The target is a DUF2019 domain-containing protein from the bacterium Agromyces badenianii, possibly one domain of it. The binder is an antibody Fv, with a heavy chain (HC) and a light chain (LC), each numbered sequentially from its first residue. The structures and binding changes described here are all a computational model's predictions; none has been measured.

Target sequence: MMHTNQDDVPMPEDVARLVRRYRDLLVRWPEEGLGAARPEVAGILLHRSYDIRDVLRQSEEGRRAIGALMRDDVEAVRLAAATDVLEWDPVAAEPVLEEIATGGRLALTAEVTLQLFRDGEFDVD

Starting design: VH: QVQLQQSRAELARPGASVKMSCKASGYIHYDFINQWVKQRPGQALEWIGYILPFFFLKKNNQKFKDKATLTADKSSSTAYMQLSSLTSDDSAVYYCARIDRNDTYWGQGTTLTVSS VL: DIVLTQSPAILSVTPGDSVSLSCRASQSSSNKLHWYQQRSHESPRLLITYASNLESGIPSRFSGNGSGTDFTLNINSVETEDFGMYFCQQGQFVSATFGGGTKLEIK

In silico complex, binder last:
């Protein structure tokens, strides 16, 4: 597992590549988590997406790239992006989470995330 | 169909700690929480807290914040609750429950007896 | 913090009677109110979700209604297996609160 610090802020090409990898993991994560046979694979995918997110959120370009994913076609991608954006732009993130909470496949997670955030108990890490 | 198997009954001394487990088997979905509930003999159910294992999110009832620590394994199939600094008031049956969008599943309960 | 008040505390009936159990919330909970049955020495069993949705496998003699602050569990023609404790629960996955319970016992 690579550790990056602020002196290693990604270039724009690197941000685009990392965002694509981040999105790919989030598209795959719920597919692997459905059914009894593969919950450990789902956990690995989600954890790897967290590693990429941690690099992306270190720069303005990376944070903007995550924010763009709040409009993605895939629910898991929108959920993860909005959850991350709660840290720096909750006004933009909360409506996205509220929409998912109305009936998506991740509605329970969206509702819990919103309640923890609104109660001041949310910690993205 | 999900089944929850809780760990065996515990006998503990005051001041000790115990760690209970709750293992899910059967169909597993990624959008769920595990919660824990305390019930002393003849009394109502008391909510202890929940954990959302895939996302490392948790919340404790304020009454239990220094008493109970909730964790889960990486596959999220097993949830754990550790009770610390035990007293006789901690003697109870502890239930785990798994809640997903449409269903709630309960474990069989773990009895904790704290005696000198 | 929401407080759930169940009444009566004890309800003594003969099999065949029809009964209603009350749960009152101190603040509006919309329809996020759930009902559980617990027989002696058993884990709780979910009966009704969201005030009125009967869970799979639960006999049709059970029904629920209400919204906001006043909720009712109805048991039409009580059977011997129905004796035990009944609990209401509000906000089961974010801010779960249980009522004090109603004991349904044989007269």
């Amino acid at each position: 597992m690579m550790h990056t610090n602020q002196d290693d802020v990604p270039m724009p090409e690197d941000v685009a590549r990392l965002v694509r990898r981040y999105r790919d993991l989030l598209v795959r994560w719920p597919e692997e988590g459905l059914g009894a046979a593969r919950p450990e694979v789902a956990g690995i995918l989600l954890h790897r997406s967290y590693d990429i997110r941690d690099v992306l959120r270190q720069s303005e370009e990376g944070r903007r790239a995550i924010g763009a994913l709040m409009r993605d076609d895939v629910e898991a991608v929108r959920l993860a992006a909005a959850t991350d954006v709660l840290e720096w732009d909750p006004v933009a993130a909360e409506p996205v989470l509220e929409e998912i909470a109305t009936g998506g496949r991740l509605a329970l997670t969206a509702e819990v995330t919103l309640q923890l955030f609104r109660d001041g108990e949310f910690d993205v890490d | 169909q999900v089944q929850l198997q809780q760990s065996r009954a515990e006998l503990a001394r005051p001041g000790a700690s115990v760690k209970m487990s709750c293992k899910a088997s059967g169909y597993i979905h990624y959008d769920f929480i595990n919660q824990w509930v305390k019930q002393r003999p003849g009394q109502a159910l008391e909510w202890i807290g929940y954990i959302l294992p895939f996302f490392f999110l948790k919340k404790n009832n304020q009454k239990f914040k220094d008493k109970a620590t909730l964790t889960a394994d990486k596959s999220s199939s097993t949830a754990y609750m550790q009770l610390s600094s035990l007293t006789s008031d901690d003697s109870a049956v502890y239930y785990c429950a798994r809640i997903d969008r449409n269903d709630t599943y309960w474990g069989q309960g773990t009895t904790l007896t704290v005696s000198s | 913090d929401i407080v759930l008040t169940q009444s009566p505390a004890i309800l003594s009936v003969t099999p065949g009677d029809s009964v209603s159990l009350s749960c009152r919330a101190s603040q509006s909970s919309s329809n996020k109110l759930h009902w559980y049955q617990q027989r002696s020495h058993e884990s709780p069993r979910l009966l009704i979700t969201y005030a009125s949705n009967l869970e799979s496998g639960i006999p049709s003699r059970f029904s629920g209604n209400g919204s906001g602050t006043d909720f009712t569990l109805n048991i039409n023609s009580v059977e011997t297996e129905d004796f035990g404790m009944y609990f209401c629960q509000q906000g089961q996955f974010v801010s779960a609160t249980f009522g004090g319970g109603t004991k349904l016992e044989i007269k």

The modelled site lies mostly on helices. Greasy target residues such as W29, L46, L79, V112 and L116 sit beside polar H47, T109 and T113, with acidic D119, E121 and D123 at one edge and R105 in a loop. In the starting design, HC loops H1 and H2 make most of the contacts. LC adds a few, including a salt bridge from K32 to target E111.

## Candidate 1: HC 28, 59 and 99

Does the variant with HC substitutions I28L, K59Y and I99R still hold onto the target as well as before? Yes, just as well, by prediction, so the starting design remains the working design. In H1, L28 keeps the backbone hydrogen bond to target G35. In H2, K59 gives up salt bridges to D119 and E121, but Y59 still rests against L116 and E121. In H3, residue 99 only grazes L108 either way. The retained packing may offset the lost charge pairing.

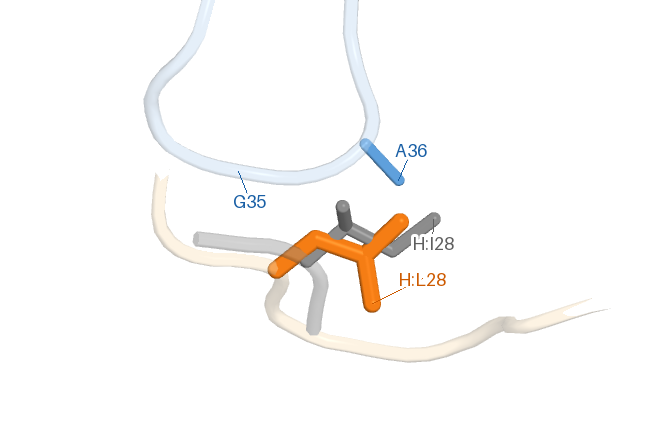
HC I28L near target G35 and A36, with the old side chain in gray, the new one in orange and the target's residues in blue. Dashes in these pictures mark polar contacts in a single prediction; the discussion ignores those that don't recur across predictions.

## Candidate 2: HC 55 and 56, LC 92

Give a verdict on HC F55N and F56Y with LC Q92S: tighter, looser, or same binding? Tighter, the model predicts, and all three substitutions enter the working design. In H2, F55 packs against target W29, L79 and T109, while N55 instead hydrogen-bonds to T113. F56 leans on H47 and Y50; Y56 stays against H47 and adds a hydrogen bond to it. Neighboring F54 gains L79, A80 and T83. LC residue 92 has no steady contact before or after. Polar side chains plausibly suit T113 and H47 better than two more phenylalanines.

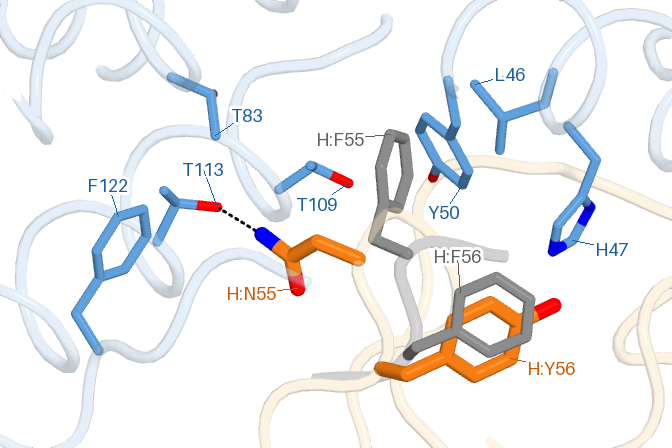
HC F55N and F56Y, shown with target H47, Y50, T109 and T113.

## Candidate 3: HC 55 and 56

Do HC N55Q and Y56F strengthen or weaken the complex with the target? They are predicted to weaken it greatly, and the working design stands. Q55 swaps the hydrogen bond to target T113 for one to T109, which it also packs against. F56 touches H47 and Y50 but has lost the hydrogen bond to H47. Nearby, F54 loses W29 and L52 loses T109. Phenylalanine has no hydroxyl to bond with H47, which may be part of the cost, though the two substitutions cannot be separated.

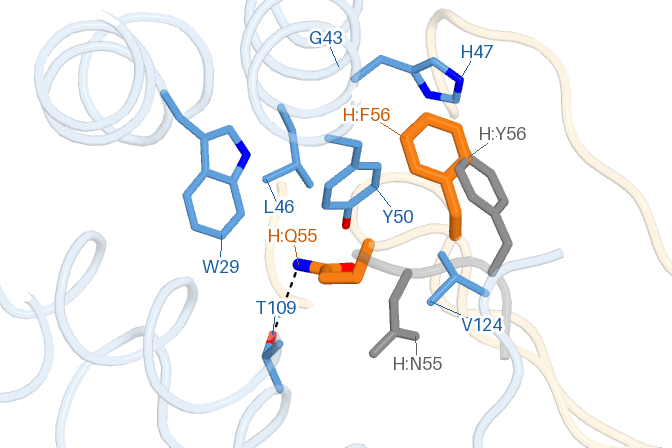
HC N55Q and Y56F, shown with target W29, H47, Y50 and T109.

## Candidate 4: HC 54 and 56

Classify the effect of HC F54Y and Y56W on interface affinity: enhancing, neutral, or detrimental? Detrimental, by prediction, so neither is kept. F54 sits among target W29, L46, L79, A80, T83 and T109. Y54 keeps most of that packing and the backbone hydrogen bond to Y50, but loses A80 and T83. W56 still packs against H47 without the hydrogen bond. An added hydroxyl may sit poorly in F54's largely greasy surroundings.

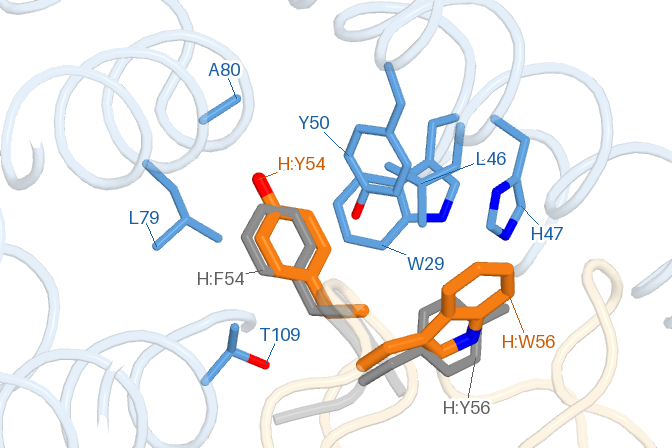
HC F54Y and Y56W, shown with target W29, L46, H47, L79 and A80.

## Candidate 5: HC 30, 99 and 100

Would swapping the working design for the variant with HC Y30T, I99V and D100T improve our hit against the target? Yes, a predicted improvement, and all three substitutions carry forward. The contacts do not explain it. In H1, Y30 packs against target W29, P30, L34, R105 and L106 and hydrogen-bonds to R105, whereas T30 reaches only P30 and G33. In H3, residues 99 and 100 merely brush L108 before and after. I28 does regain its backbone hydrogen bond to G35.

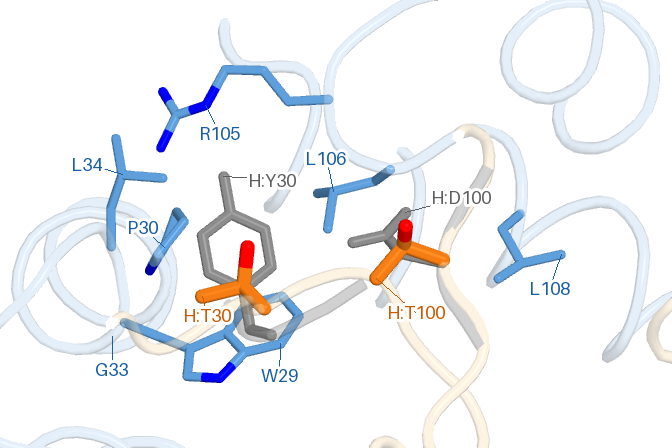
HC Y30T and D100T, shown with target W29, P30, R105, L106 and L108.

## Candidate 6: HC 28, 59 and 101

How would you describe the impact of HC I28L, K59Y and R101N on binding? Strongly negative, most likely, and the working design is unchanged. L28 keeps its packing on target P39 but loses the backbone hydrogen bond to G35. Y59 touches L116 and E121 without K59's salt bridge to D119. In H3, R101 rests on A107 and L108, while N101 makes only slight contact with G104 and L108. N55 also loses T113. Losing a positive charge beside acidic D119 may contribute, yet I28L and K59Y appeared in candidate 1 without harm, in a different background.

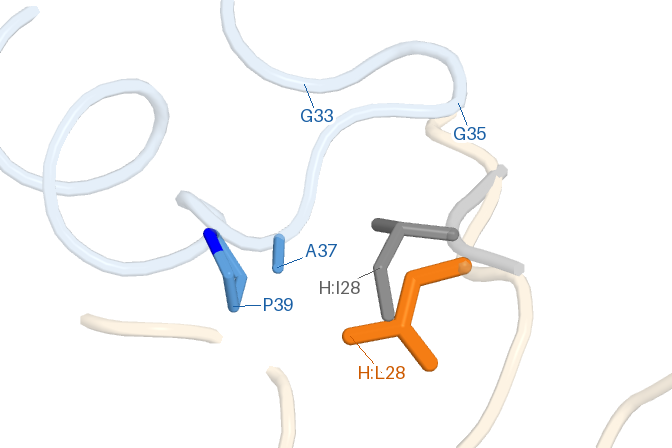
HC I28L, shown with target G33, G35, A37 and P39.

## Candidate 7: HC 27 and 32, LC 94

Does the variant with HC Y27N and F32D and LC V94A still hold onto the target as well as before? No, it is predicted to hold on far less well, and nothing is carried forward. In H1, Y27 packs against target G35, while N27 just skims G35 and A36. F32's slight contact with L108 and T109 vanishes in D32. On LC, A94 still rests on Q115, as V94 does. Losing two aromatic rings from H1 may hurt, but the blame is shared.

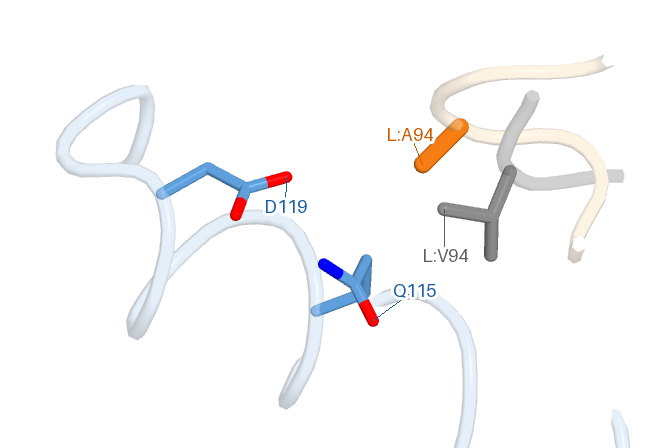
LC V94A, shown with target Q115 and D119.

## Candidate 8: HC 28, 57 and 101

Give a verdict on HC I28M, L57Y and R101G: tighter, looser, or same binding? Much looser, by prediction, so the working design stays. M28 keeps target P39 but not the backbone hydrogen bond to G35. In H2, L57 packs against L116, F122 and D123; Y57 loses D123. G101 retains a faint touch on L108 and drops A107. Glycine has no side chain to replace arginine's packing, one likely cost among three substitutions.

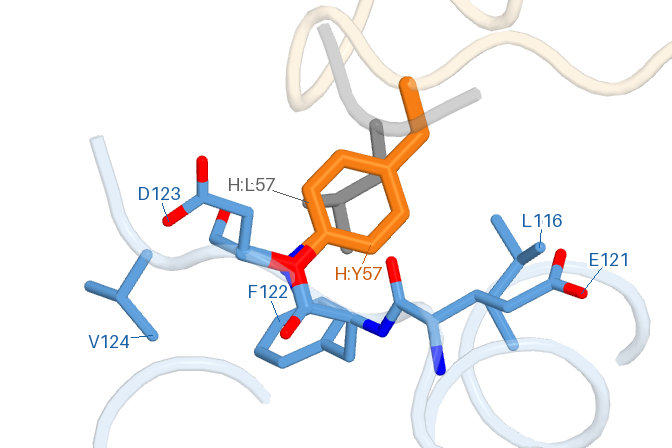
HC L57Y, shown with target L116, F122 and D123.

## Candidate 9: HC 30 and 99

Do HC T30S and V99T strengthen or weaken the complex with the target? Neither, the model predicts, and the working design keeps T30 and V99. S30 gives up packing on target P30 and G33 for light touches on L34 and R105. T99 brushes L108 just as V99 does. Around them, D31 gains a backbone hydrogen bond with R105, while I28 loses its own with G35. These small gains and losses may cancel.

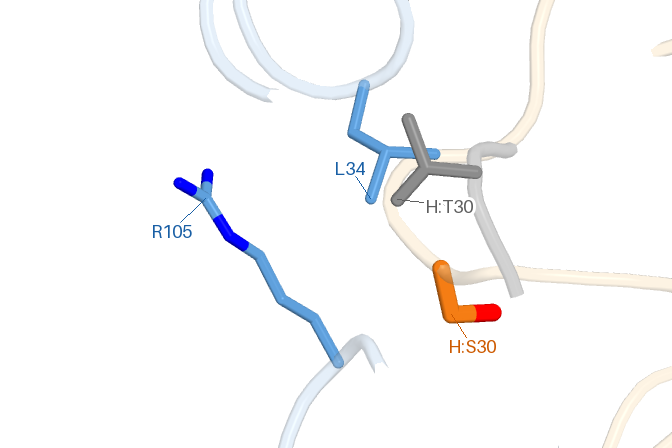
HC T30S near target L34 and R105, with the old binder laid onto the new pose.

## Candidate 10: HC 54, 59 and 101

Classify the effect of HC F54V, K59R and R101M on interface affinity: enhancing, neutral, or detrimental? Strongly detrimental, by prediction, and none is adopted. V54 keeps only target W29, losing L46, L79, A80, T83, T109 and the backbone hydrogen bond to Y50. R59 preserves the salt bridge to D119, and M101 still packs against A107 and L108. Valine is much smaller than phenylalanine, so F54V is the likeliest culprit, though it is not tested alone.

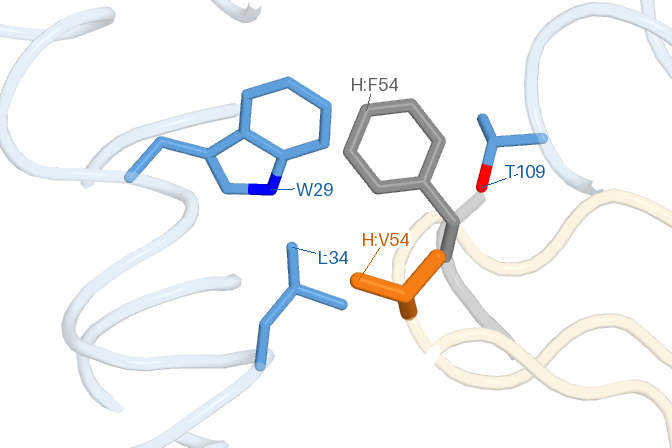
HC F54V near target W29, L34 and T109, with the old binder laid onto the new pose.

## Candidate 11: HC 28 and 101

Would swapping the working design for the variant with HC I28T and R101T improve our hit against the target? No, a predicted setback, and the working design holds. I28 has a backbone hydrogen bond to target G35 and packs against P39. T28 loses both, and its side chain hydrogen-bonds to the backbone of G33 instead. T101 keeps L108 but not A107. Threonine is less greasy than isoleucine, which may cost something near P39.

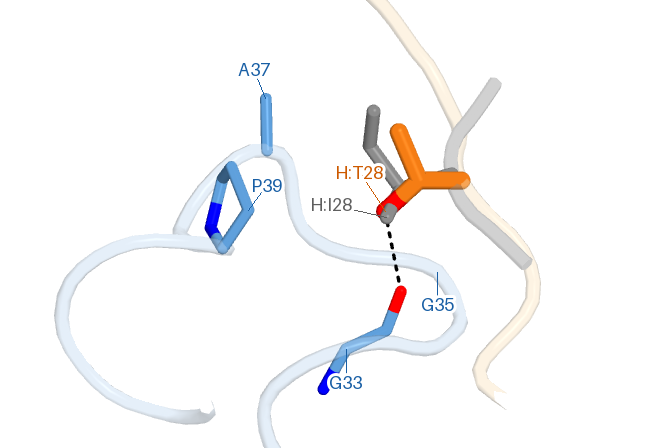
HC I28T, shown with target G33, G35, A37 and P39.

## Candidate 12: HC 101 and 104

How would you describe the impact of HC R101T and T104V on binding? Positive, most likely, and both substitutions join the working design. Yet T101 only grazes target L108, where R101 packs against A107 and L108, and residue 104 has no steady contact either way. Elsewhere, Y27 trades G35 for A37, and D31 gains a backbone hydrogen bond with R105. The contacts don't clearly account for the gain. R101T also appears in candidate 11, so its effect seems to depend on its companions.

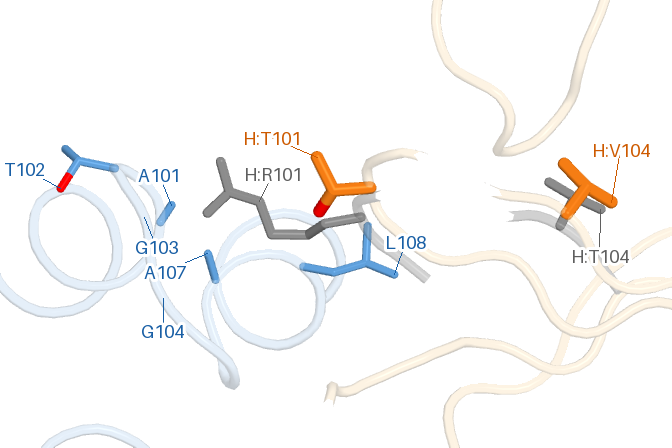
HC R101T and T104V, shown with target G104, A107 and L108.

## Candidate 13: HC 27, 56 and 101

Does the variant with HC Y27N, Y56H and T101V still hold onto the target as well as before? No, it is predicted to do far worse, and the working design remains. Y27's side chain hydrogen-bonds to the backbone of target L34 and G35 and packs against L34 and A37; N27 has no steady contact. H56 moves to Y50, losing Y56's hydrogen bond and packing at H47. V101 still just brushes L108. K59 also loses its salt bridge to D119. Asparagine's small, polar side chain cannot replace tyrosine's ring, a probable part of the loss.

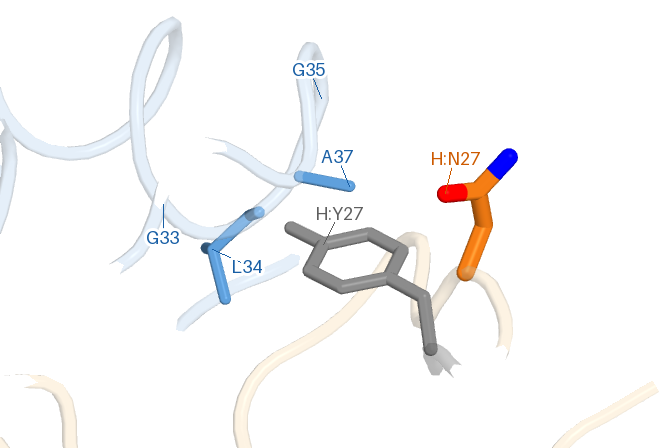
HC Y27N, shown with target G33, L34, G35 and A37.

## Candidate 14: HC 55 and 57

Give a verdict on HC N55E and L57G: tighter, looser, or same binding? Far looser, by prediction, so both are dropped. N55 hydrogen-bonds to target T113, and L57 packs against L116, F122 and D123. With E55 and G57, the model settles on no reliable placement, so no new contacts can be read. Glycine offers no side chain to cover L116 and F122, which may matter here.

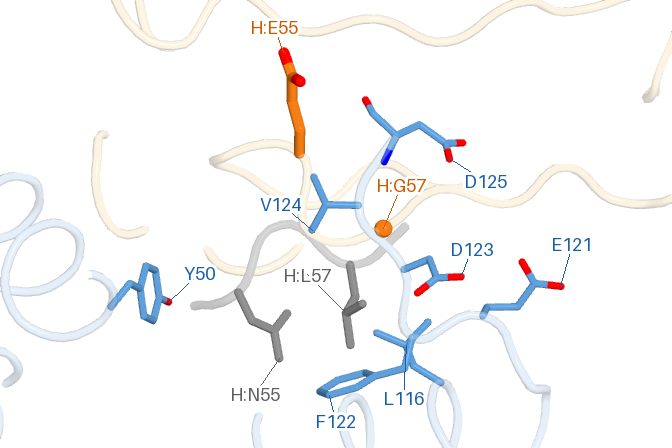
HC N55E and L57G, shown with target L116, F122 and D123.

## Candidate 15: HC 52, LC 52

Do HC L52I and LC S52T strengthen or weaken the complex with the target? They are predicted to weaken it greatly, and the working design stays. In H2, L52 packs against target T109, V112 and T113, while I52 keeps only V112. LC residue 52 has no steady contact in either form. D31 also loses its backbone hydrogen bond with R105. Leucine and isoleucine are equally greasy but differently branched, so side-chain shape probably matters here.

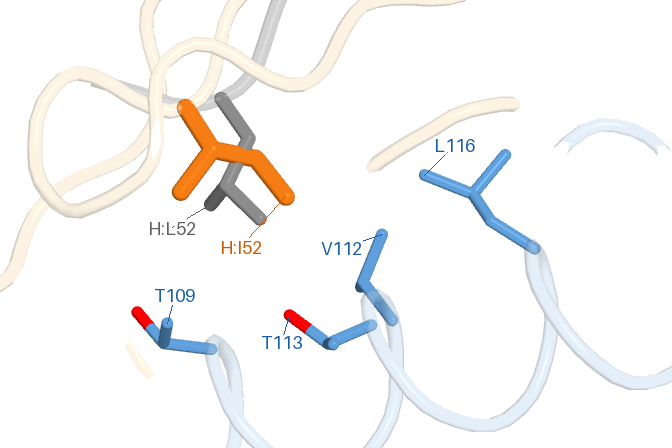
HC L52I, shown with target T109, V112, T113 and L116.

## Candidate 16: HC 31, 57 and 99

Classify the effect of HC D31L, L57P and V99A on interface affinity: enhancing, neutral, or detrimental? Strongly detrimental, by prediction, and the working design is retained. D31's side chain hydrogen-bonds to target T109 and to the backbone of L108 and T109, and the residue packs against R105, L106 and L108. L31 touches only L106. P57 keeps L116 and F122 without D123, and A99 still grazes L108. The whole pose shifts. Leucine's side chain cannot form hydrogen bonds, a likely share of the damage.

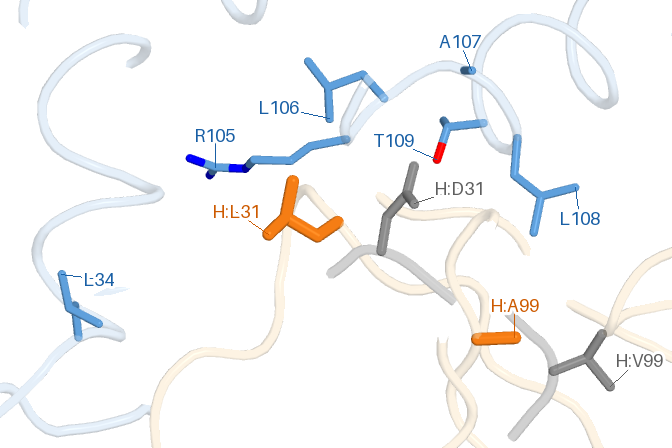
HC D31L and V99A, shown with target R105, L106, L108 and T109.

## The final design

The best design overall is candidate 12, predicted to bind far better than the start. It carries HC Y30T, F55N, F56Y, I99V, D100T, R101T and T104V, plus LC Q92S.

Final design: VH: QVQLQQSRAELARPGASVKMSCKASGYIHTDFINQWVKQRPGQALEWIGYILPFNYLKKNNQKFKDKATLTADKSSSTAYMQLSSLTSDDSAVYYCARVTTNDVYWGQGTTLTVSS VL: DIVLTQSPAILSVTPGDSVSLSCRASQSSSNKLHWYQQRSHESPRLLITYASNLESGIPSRFSGNGSGTDFTLNINSVETEDFGMYFCQQGSFVSATFGGGTKLEIK

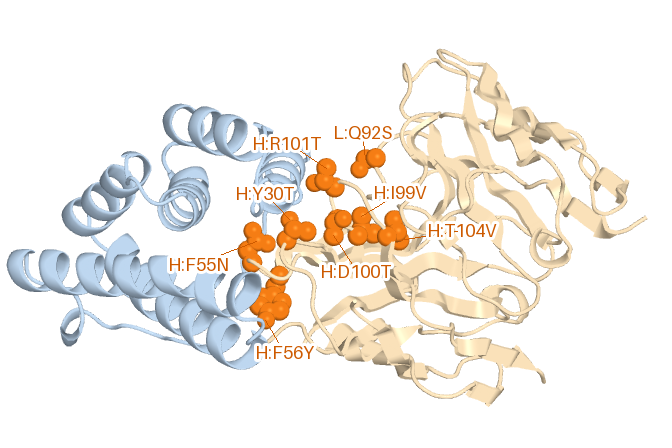
The whole final complex, with the target in pale blue, the binder in pale orange and the side chains that differ from the start as orange spheres.

## What this target wants from a binder

The predictions favor a heavy-chain interface built on H1 and H2. At HC 54, they favor phenylalanine among target W29, L46 and L79; tyrosine and valine both appear in weaker candidates. HC 52 favors leucine, and this is the clearest single lesson, since the LC change beside L52I touches nothing. HC 57 also favors leucine, against L116 and F122, though its replacements always came with others.

Polar partners matter too. The predictions favor N55 for T113, Y56 for H47, and D31 for T109 and the nearby backbone. Y27 looks valuable against L34, as asparagine there accompanies two large losses. K59 suits acidic D119, but its importance is uncertain: K59Y is harmless in one set and part of a large loss in another.

HC 30 accepts small threonine or serine, and HC 99 tolerates several side chains. HC 101 is harder to read, because its effects vary with the substitutions around it. Overall, the predictions advise against shrinking or reshaping the greasy H2 residues, and against removing the hydrogen-bonding side chains at HC 31, 55 and 56.